Editing a Minibinder Against a 4Fe-4S Ferredoxin-Type Protein

The binder covers a surface of short helices and cysteine-bearing loops on a 4Fe-4S ferredoxin-type domain-containing protein from Bacillota. All structures and binding effects described here are predicted by computer, not measured in a laboratory.

Target sequence: MTKINAKGFLFNVDRCIGCHSCVLACKNENKTAAAVSWRRVTDNGGEGRYLSISCNHCSSPECFRVCPEHAYIKRRDGIVLIDSNRCAGCQTCVGACPYKAPQFDHAANRTGKCNYCIDRQKAGLLPACVTACPTGALQVHDFNKYGEKGTVPTVEGFPDIRLTKPSIRFYPPKEKKRYWINN

Starting binder, 67 residues: QYRYDEKAEKDPRIPKAQRDGFKRLLEQFESEEELREMLEELEELRKEIPSSIPRYFIEEIRRILEQ

This is the structural model for those sequences.
């Protein structure tokens, strides 16, 4: 039975080149302040191996659980959103999220995060970050449609997944025969 | 089902970041075989993902392989 809580990301660590195009595209789409990035690229999955991480729209979102103002909504399709009008700027969610996906905007005194570009997708467009990825390393994933076959729930360097159960899957990393890395 | 966002590259910093990342990758390339494998995988992904693979990368790899 195809069902709710199935939307998320699929990431191929062997294809990410660390260019930060996804970061820039997300900032442009969501008009975030210069110091605020809802998607970030890190070089902590191994020497020269990059991860692009945003909100993972978790099944057990810590941001939702800890928010004293109840600003977060988990949609039936699994997407987690923040209502900025209810946000009091306390930053409790920033510390609670293993992925540091909520980001505080000092000028606005409000927290924001990736919204899965739901408005772009309603217009038939891919999320801004996915569109900007030059190698296809970052993709959307519908677990009800494509399942989990051929994917793994985590990779080296990705934060712990057991607390929040993030809506992201990974292609299995290739062994030492990664064509992006010299040996 | 998804269509190409023809305005996706309006920020010139985005294509520059893509090119700089690709140049760094090519500097670490060790063999023609590795480059050919990368080309094949990119062409397959292009069939599955609408317009997410920049034409520049594929064309540049082909130029290198022709040498």
């Amino acid at each position: 039975m195809t069902k709710i809580n199935a939307k998320g990301f699929l990431f191929n660590v062997d294809r990410c080149i660390g260019c930060h195009s996804c970061v820039l595209a997300c900032k442009n789409e969501n008009k975030t302040a210069a110091a605020v990035s809802w998607r970030r690229v890190t070089d902590n999955g191994g020497e020269g191996r990059y991860l692009s991480i945003s909100c993972n729209h978790c099944s057990s979102p810590e941001c939702f659980r800890v928010c004293p103002e109840h600003a977060y909504i988990k949609r039936r399709d699994g997407i987690v959103l923040i209502d900025s009008n209810r946000c009091a700027g306390c930053q409790t969610c920033v510390g609670a999220c293993p992925y540091k996906a909520p980001q505080f905007d000092h000028a606005a005194n409000r927290t924001g995060k990736c919204n899965y570009c739901i408005d772009r997708q309603k217009a038939g467009l891919l999320p801004a970050c996915v569109t900007a990825c030059p190698t296809g390393a970052l993709q959307v994933h519908d677990f009800n449609k494509y399942g989990e076959k051929g994917t793994v729930p985590t990779v080296e360097g990705f934060p712990d997944i057991r607390l929040t159960k993030p809506s992201i899957r990974f292609y299995p990393p290739k062994e030492k025969k990664r064509y992006w890395i010299n040996n | 089902q998804y269509r190409y966002d023809e305005k996706a590259e309006k920020d010139p910093r985005i294509p520059k970041a893509q090119r700089d990342g690709f140049k760094r990758l090519l500097e670490q390339f060790e063999s023609e075989e590795e480059l050919r494998e990368m080309l094949e995988e990119l062409e397959e992904l292009r069939k599955e993902i609408p317009s997410s693979i920049p034409r520049y990368f594929i064309e540049e790899i082909r130029r290198i392989l022709e040498q």

Each variant is made from, and compared with, the best design so far, called the reference.

Variant 1. A17L/I49L is predicted to bind better and becomes the reference. In the binder's second helix, A17 only grazes the target, whereas leucine rests against target L24. Loop position 49 gives up target Q139 and merely brushes G136. The added nonpolar contact at 17 is the likelier benefit, though the edits are not separated.

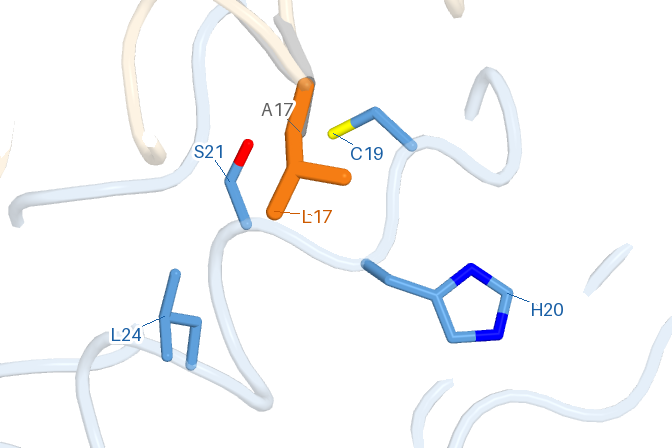
A17L near target C19, S21 and L24, with the old side chain gray, the new one orange and target residues blue. Each close-up shows one of several predicted models, with close polar atoms joined by dashes; the text follows the consensus of the predictions, so the two can differ.

Variant 2. D11N/L17A/M38W comes out far behind in the prediction. In the reference, D11 hydrogen-bonds to target N28, L17 meets target L24, and M38 lies against target W180. The variant has no reliable binding pose, so lost packing cannot be distinguished from crowding by the new tryptophan.

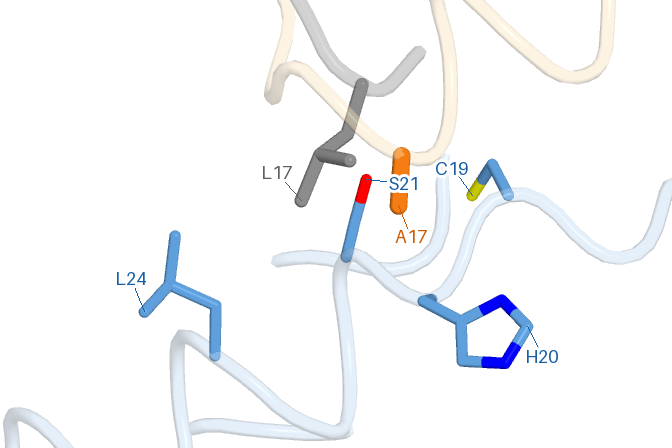
L17A, placed on the reference pose, near target C19, S21 and L24.

Variant 3. With I14V/L45W, predicted binding is greatly reduced, and no dependable complex emerges. Valine shortens a side chain that covers target L24 and A25, while tryptophan adds bulk where L45 meets target R15. Either could spoil the fit.

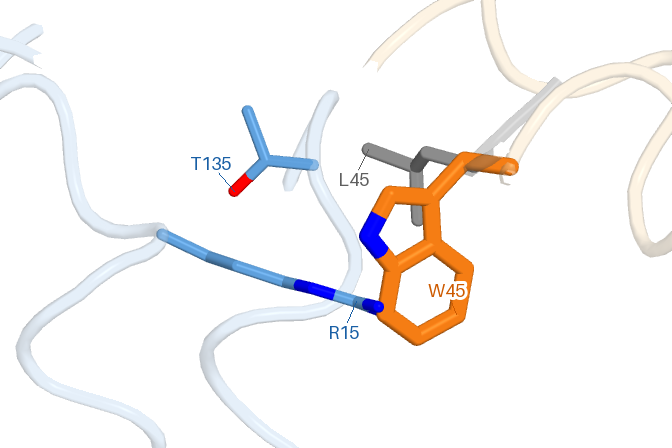
L45W, placed on the reference pose, beside target R15 and T135.

Variant 4. L25R is predicted to bind better and is kept. This second-helix position trades contact with target W180 for packing against target I17, and binder E41 gains a salt bridge to target K174. These gains apparently outweigh bringing a positive charge near target R15.

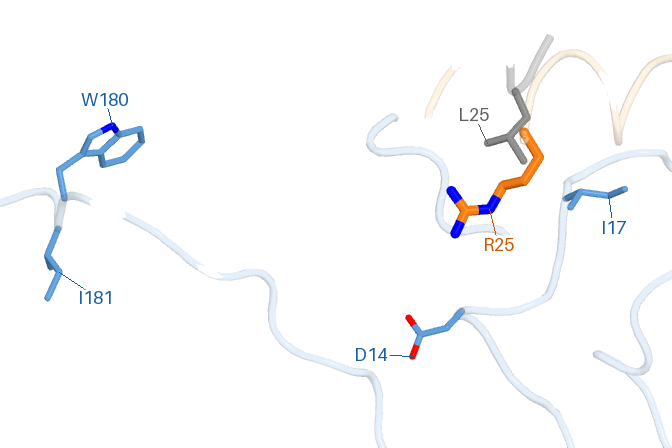
L25R among target D14, I17, W180 and I181.

Variant 5. E6P/P54R comes out ahead in the prediction and is carried forward. Position 6 has no lasting target contact either way. In the fourth helix, R54 keeps proline's contact with target P134 and adds a hydrogen bond to the backbone of C133, a plausible benefit. Binder L17 and Q18 gain contact with target S21, while binder S52 and I53 lose their links to target V130 and T135.

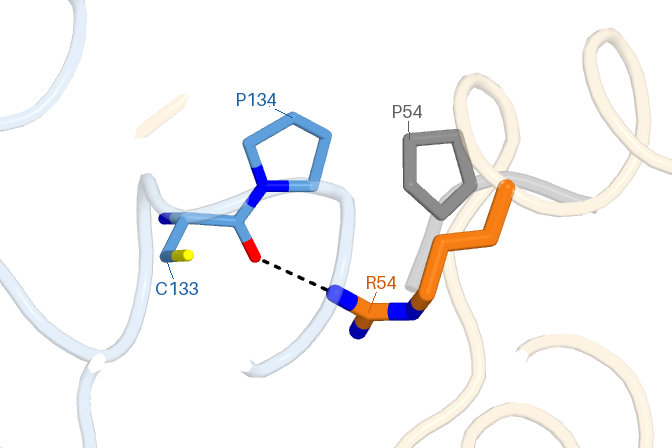
P54R beside target C133 and P134.

Variant 6. Predicted binding is sharply reduced for E41L/R54L, which yields no trustworthy pose. Leucine can replace neither the salt bridges from E41 to target R15 and K174 nor the hydrogen bond from R54 to target C133. Either loss may contribute.

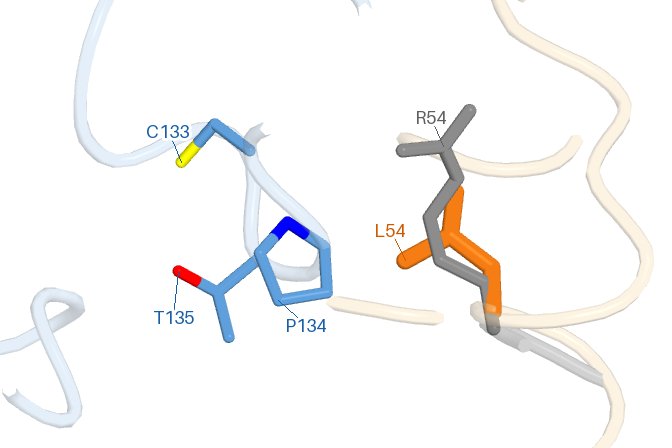
R54L, placed on the reference pose, near target C133, P134 and T135.

Variant 7. L17N/Q18Y is predicted to bind much worse, and its placement is uncertain. Asparagine puts a polar group where leucine covers target S21 and L24. Tyrosine brings a bulky ring where Q18 fits against target S21 and P134 and hydrogen-bonds to the A132 backbone.

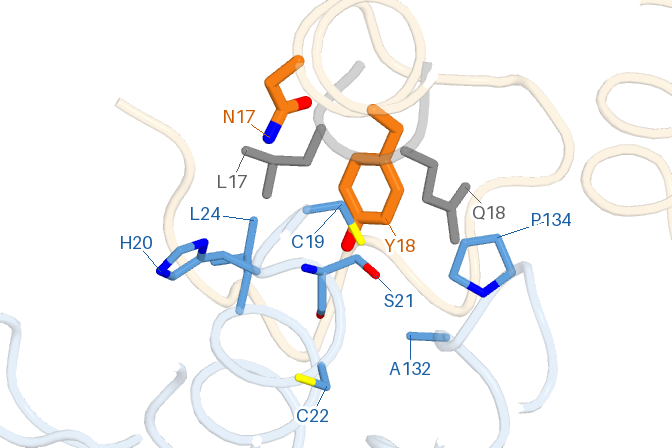
L17N/Q18Y, placed on the reference pose, near target S21, L24, A132 and P134.

Variant 8. P15V/R19K improves predicted binding and becomes the reference. Neither second-helix position holds a target contact before or after, and binder L42 loses contact with target T135. The contacts do not explain the gain.

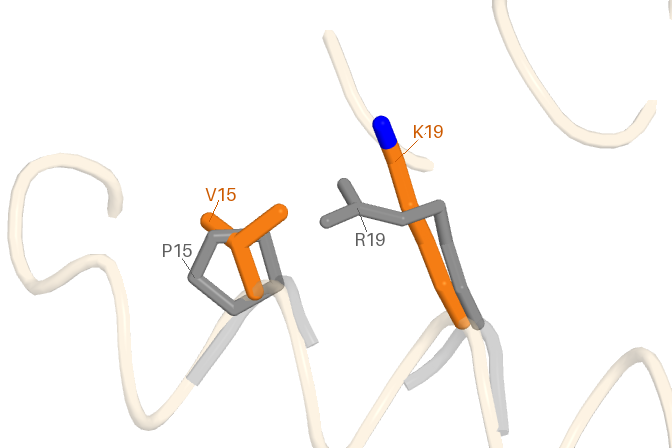
P15V/R19K, with no target residue close enough to draw.

Variant 9. E37P is predicted to bind worse. The glutamate forms a salt bridge with target K174, whereas proline makes no sustained contact. Proline also lacks the backbone NH that helices rely on, so both lost charge pairing and a disturbed third helix may matter.

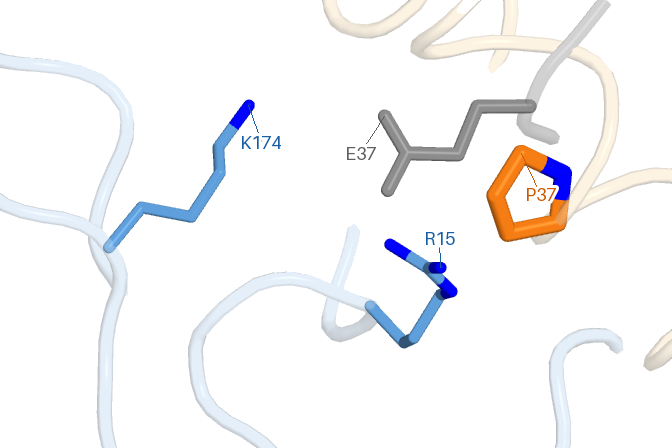
E37P near target R15 and K174.

Variant 10. Q18R/L49M falls far behind in the prediction, with no convincing pose. L49 only skims target L126, so it has little contact to lose. Suspicion falls on the long, charged arginine, which may not fit where Q18 meets target S21, A132 and P134.

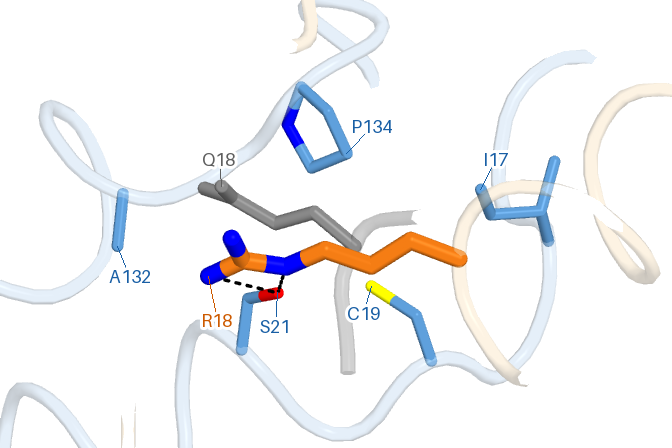
Q18R, placed on the reference pose, near target S21, A132 and P134.

Variant 11. For A8I/L49M, predicted binding is improved, and both edits stay. In the first helix, A8 touches only target T131, while isoleucine spans A128, T131 and A132, probably covering this patch more fully. M49 lightly touches target L126 and V130, and binder Y2 loses its contacts with target Q121, L125 and L126. That methionine is tolerated here further implicates Q18R in variant 10.

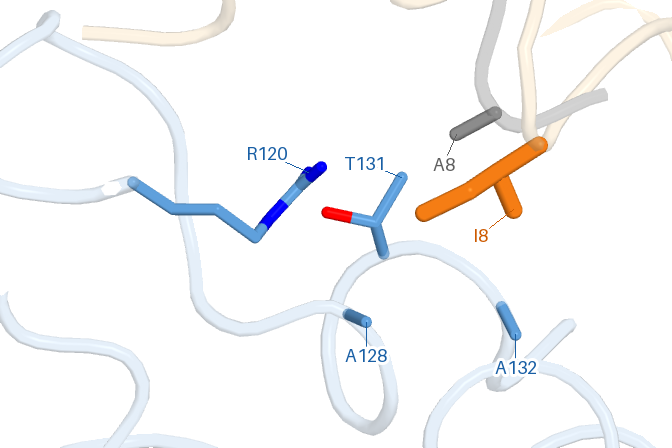
A8I among target R120, A128, T131 and A132.

Variant 12. D5S/R54Y is predicted to bind far worse. Serine loses the salt bridge from D5 to target R120, and tyrosine keeps none of the contacts R54 makes with target C133 and P134. The binder shifts, and its D11, R13 and Q18 lose contact with target N28, L24 and S21, respectively. A new salt bridge from binder E30 to target R178 evidently does not compensate.

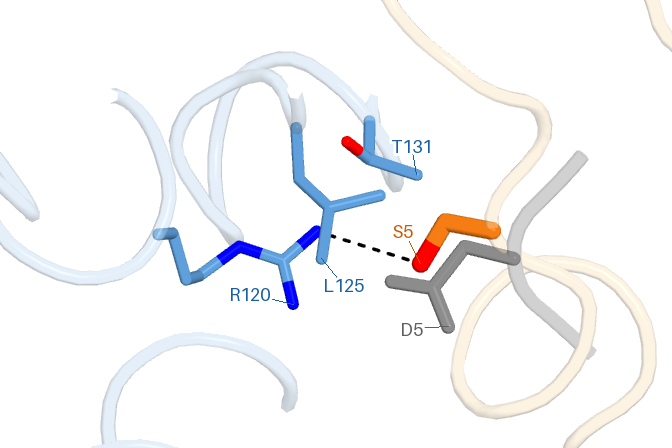
D5S near target R120, L125 and T131.

Variant 13. L45T/S51T/R54V comes out ahead in the prediction and is adopted. In the third helix, L45 lies against target T135 and G136. Threonine keeps the T135 contact and adds hydrogen bonds to that residue's backbone and to target R15, which may explain the gain. T51, previously out of contact, grazes target T131. V54 still rests on target P134, so arginine's backbone hydrogen bonds appear dispensable in this combination. Binder R25 also gains a hydrogen bond to the backbone of target G48.

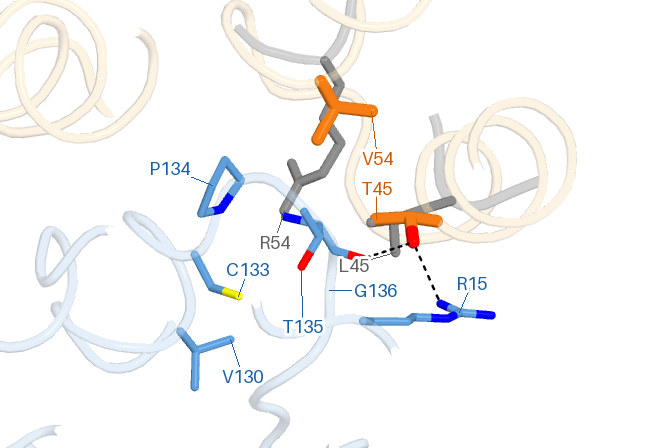
L45T/R54V near target R15, C133, P134 and T135.

Variant 14. D11N/G21S/R25H leaves predicted binding essentially unchanged, so the reference stands. N11 loses the hydrogen bond to target N28. H25 still meets target I17 but lacks arginine's bonds to the C16 and G48 backbones. Binder S21 sits more snugly against target I17 and C19 than glycine does, perhaps offsetting these losses.

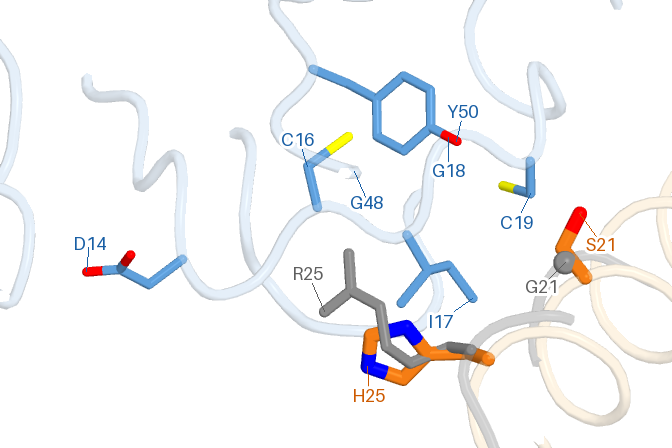
G21S/R25H near target C16, I17, C19 and G48.

Variant 15. K7L/D11N comes out about level in the prediction and is not kept. Leucine gives up the salt bridge from K7 to target E29 but also removes a positive charge near target R120, effects that may cancel. N11 again only brushes target N28, suggesting that this hydrogen bond matters little.

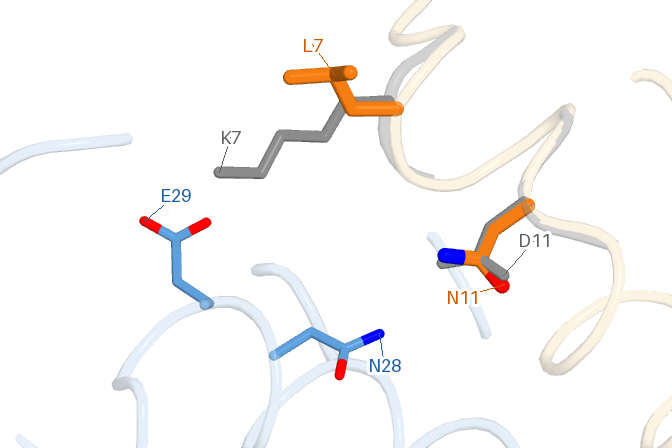
K7L/D11N beside target N28 and E29.

The best design overall is variant 13, which has a confidently modelled interface and is predicted to bind far better than the starting binder.

Final sequence: QYRYDPKIEKDPRIVKLQKDGFKRRLEQFESEEELREMLEELEETRKEMPTSIVRYFIEEIRRILEQ

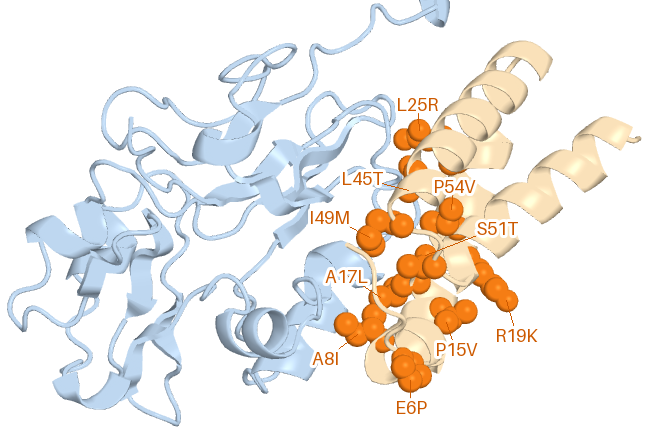
The final complex, with the target pale blue, the binder pale orange and side chains changed from the start shown as orange spheres.

The predictions favor nonpolar side chains over the target's helices: binder I8 against A128, T131 and A132, and binder I14 and L17 around L24. Target P134 is covered by binder I53, V54 and F57. Polar groups suit the exposed target backbone, with binder Q18 reaching A132, R25 reaching C16 and G48, and T45 reaching T135. Acidic residues at binder positions 5, 37 and 41 complement target R120, K174 and R15, while K7 and D11 appear more replaceable.

The predictions argue against proline at binder position 37. They also caution against bulky replacements at 18, 38 and 45, tyrosine at 54, shrinking 14 or 17, and removing the charge at 5 or 41, although these edits were tried only in combinations.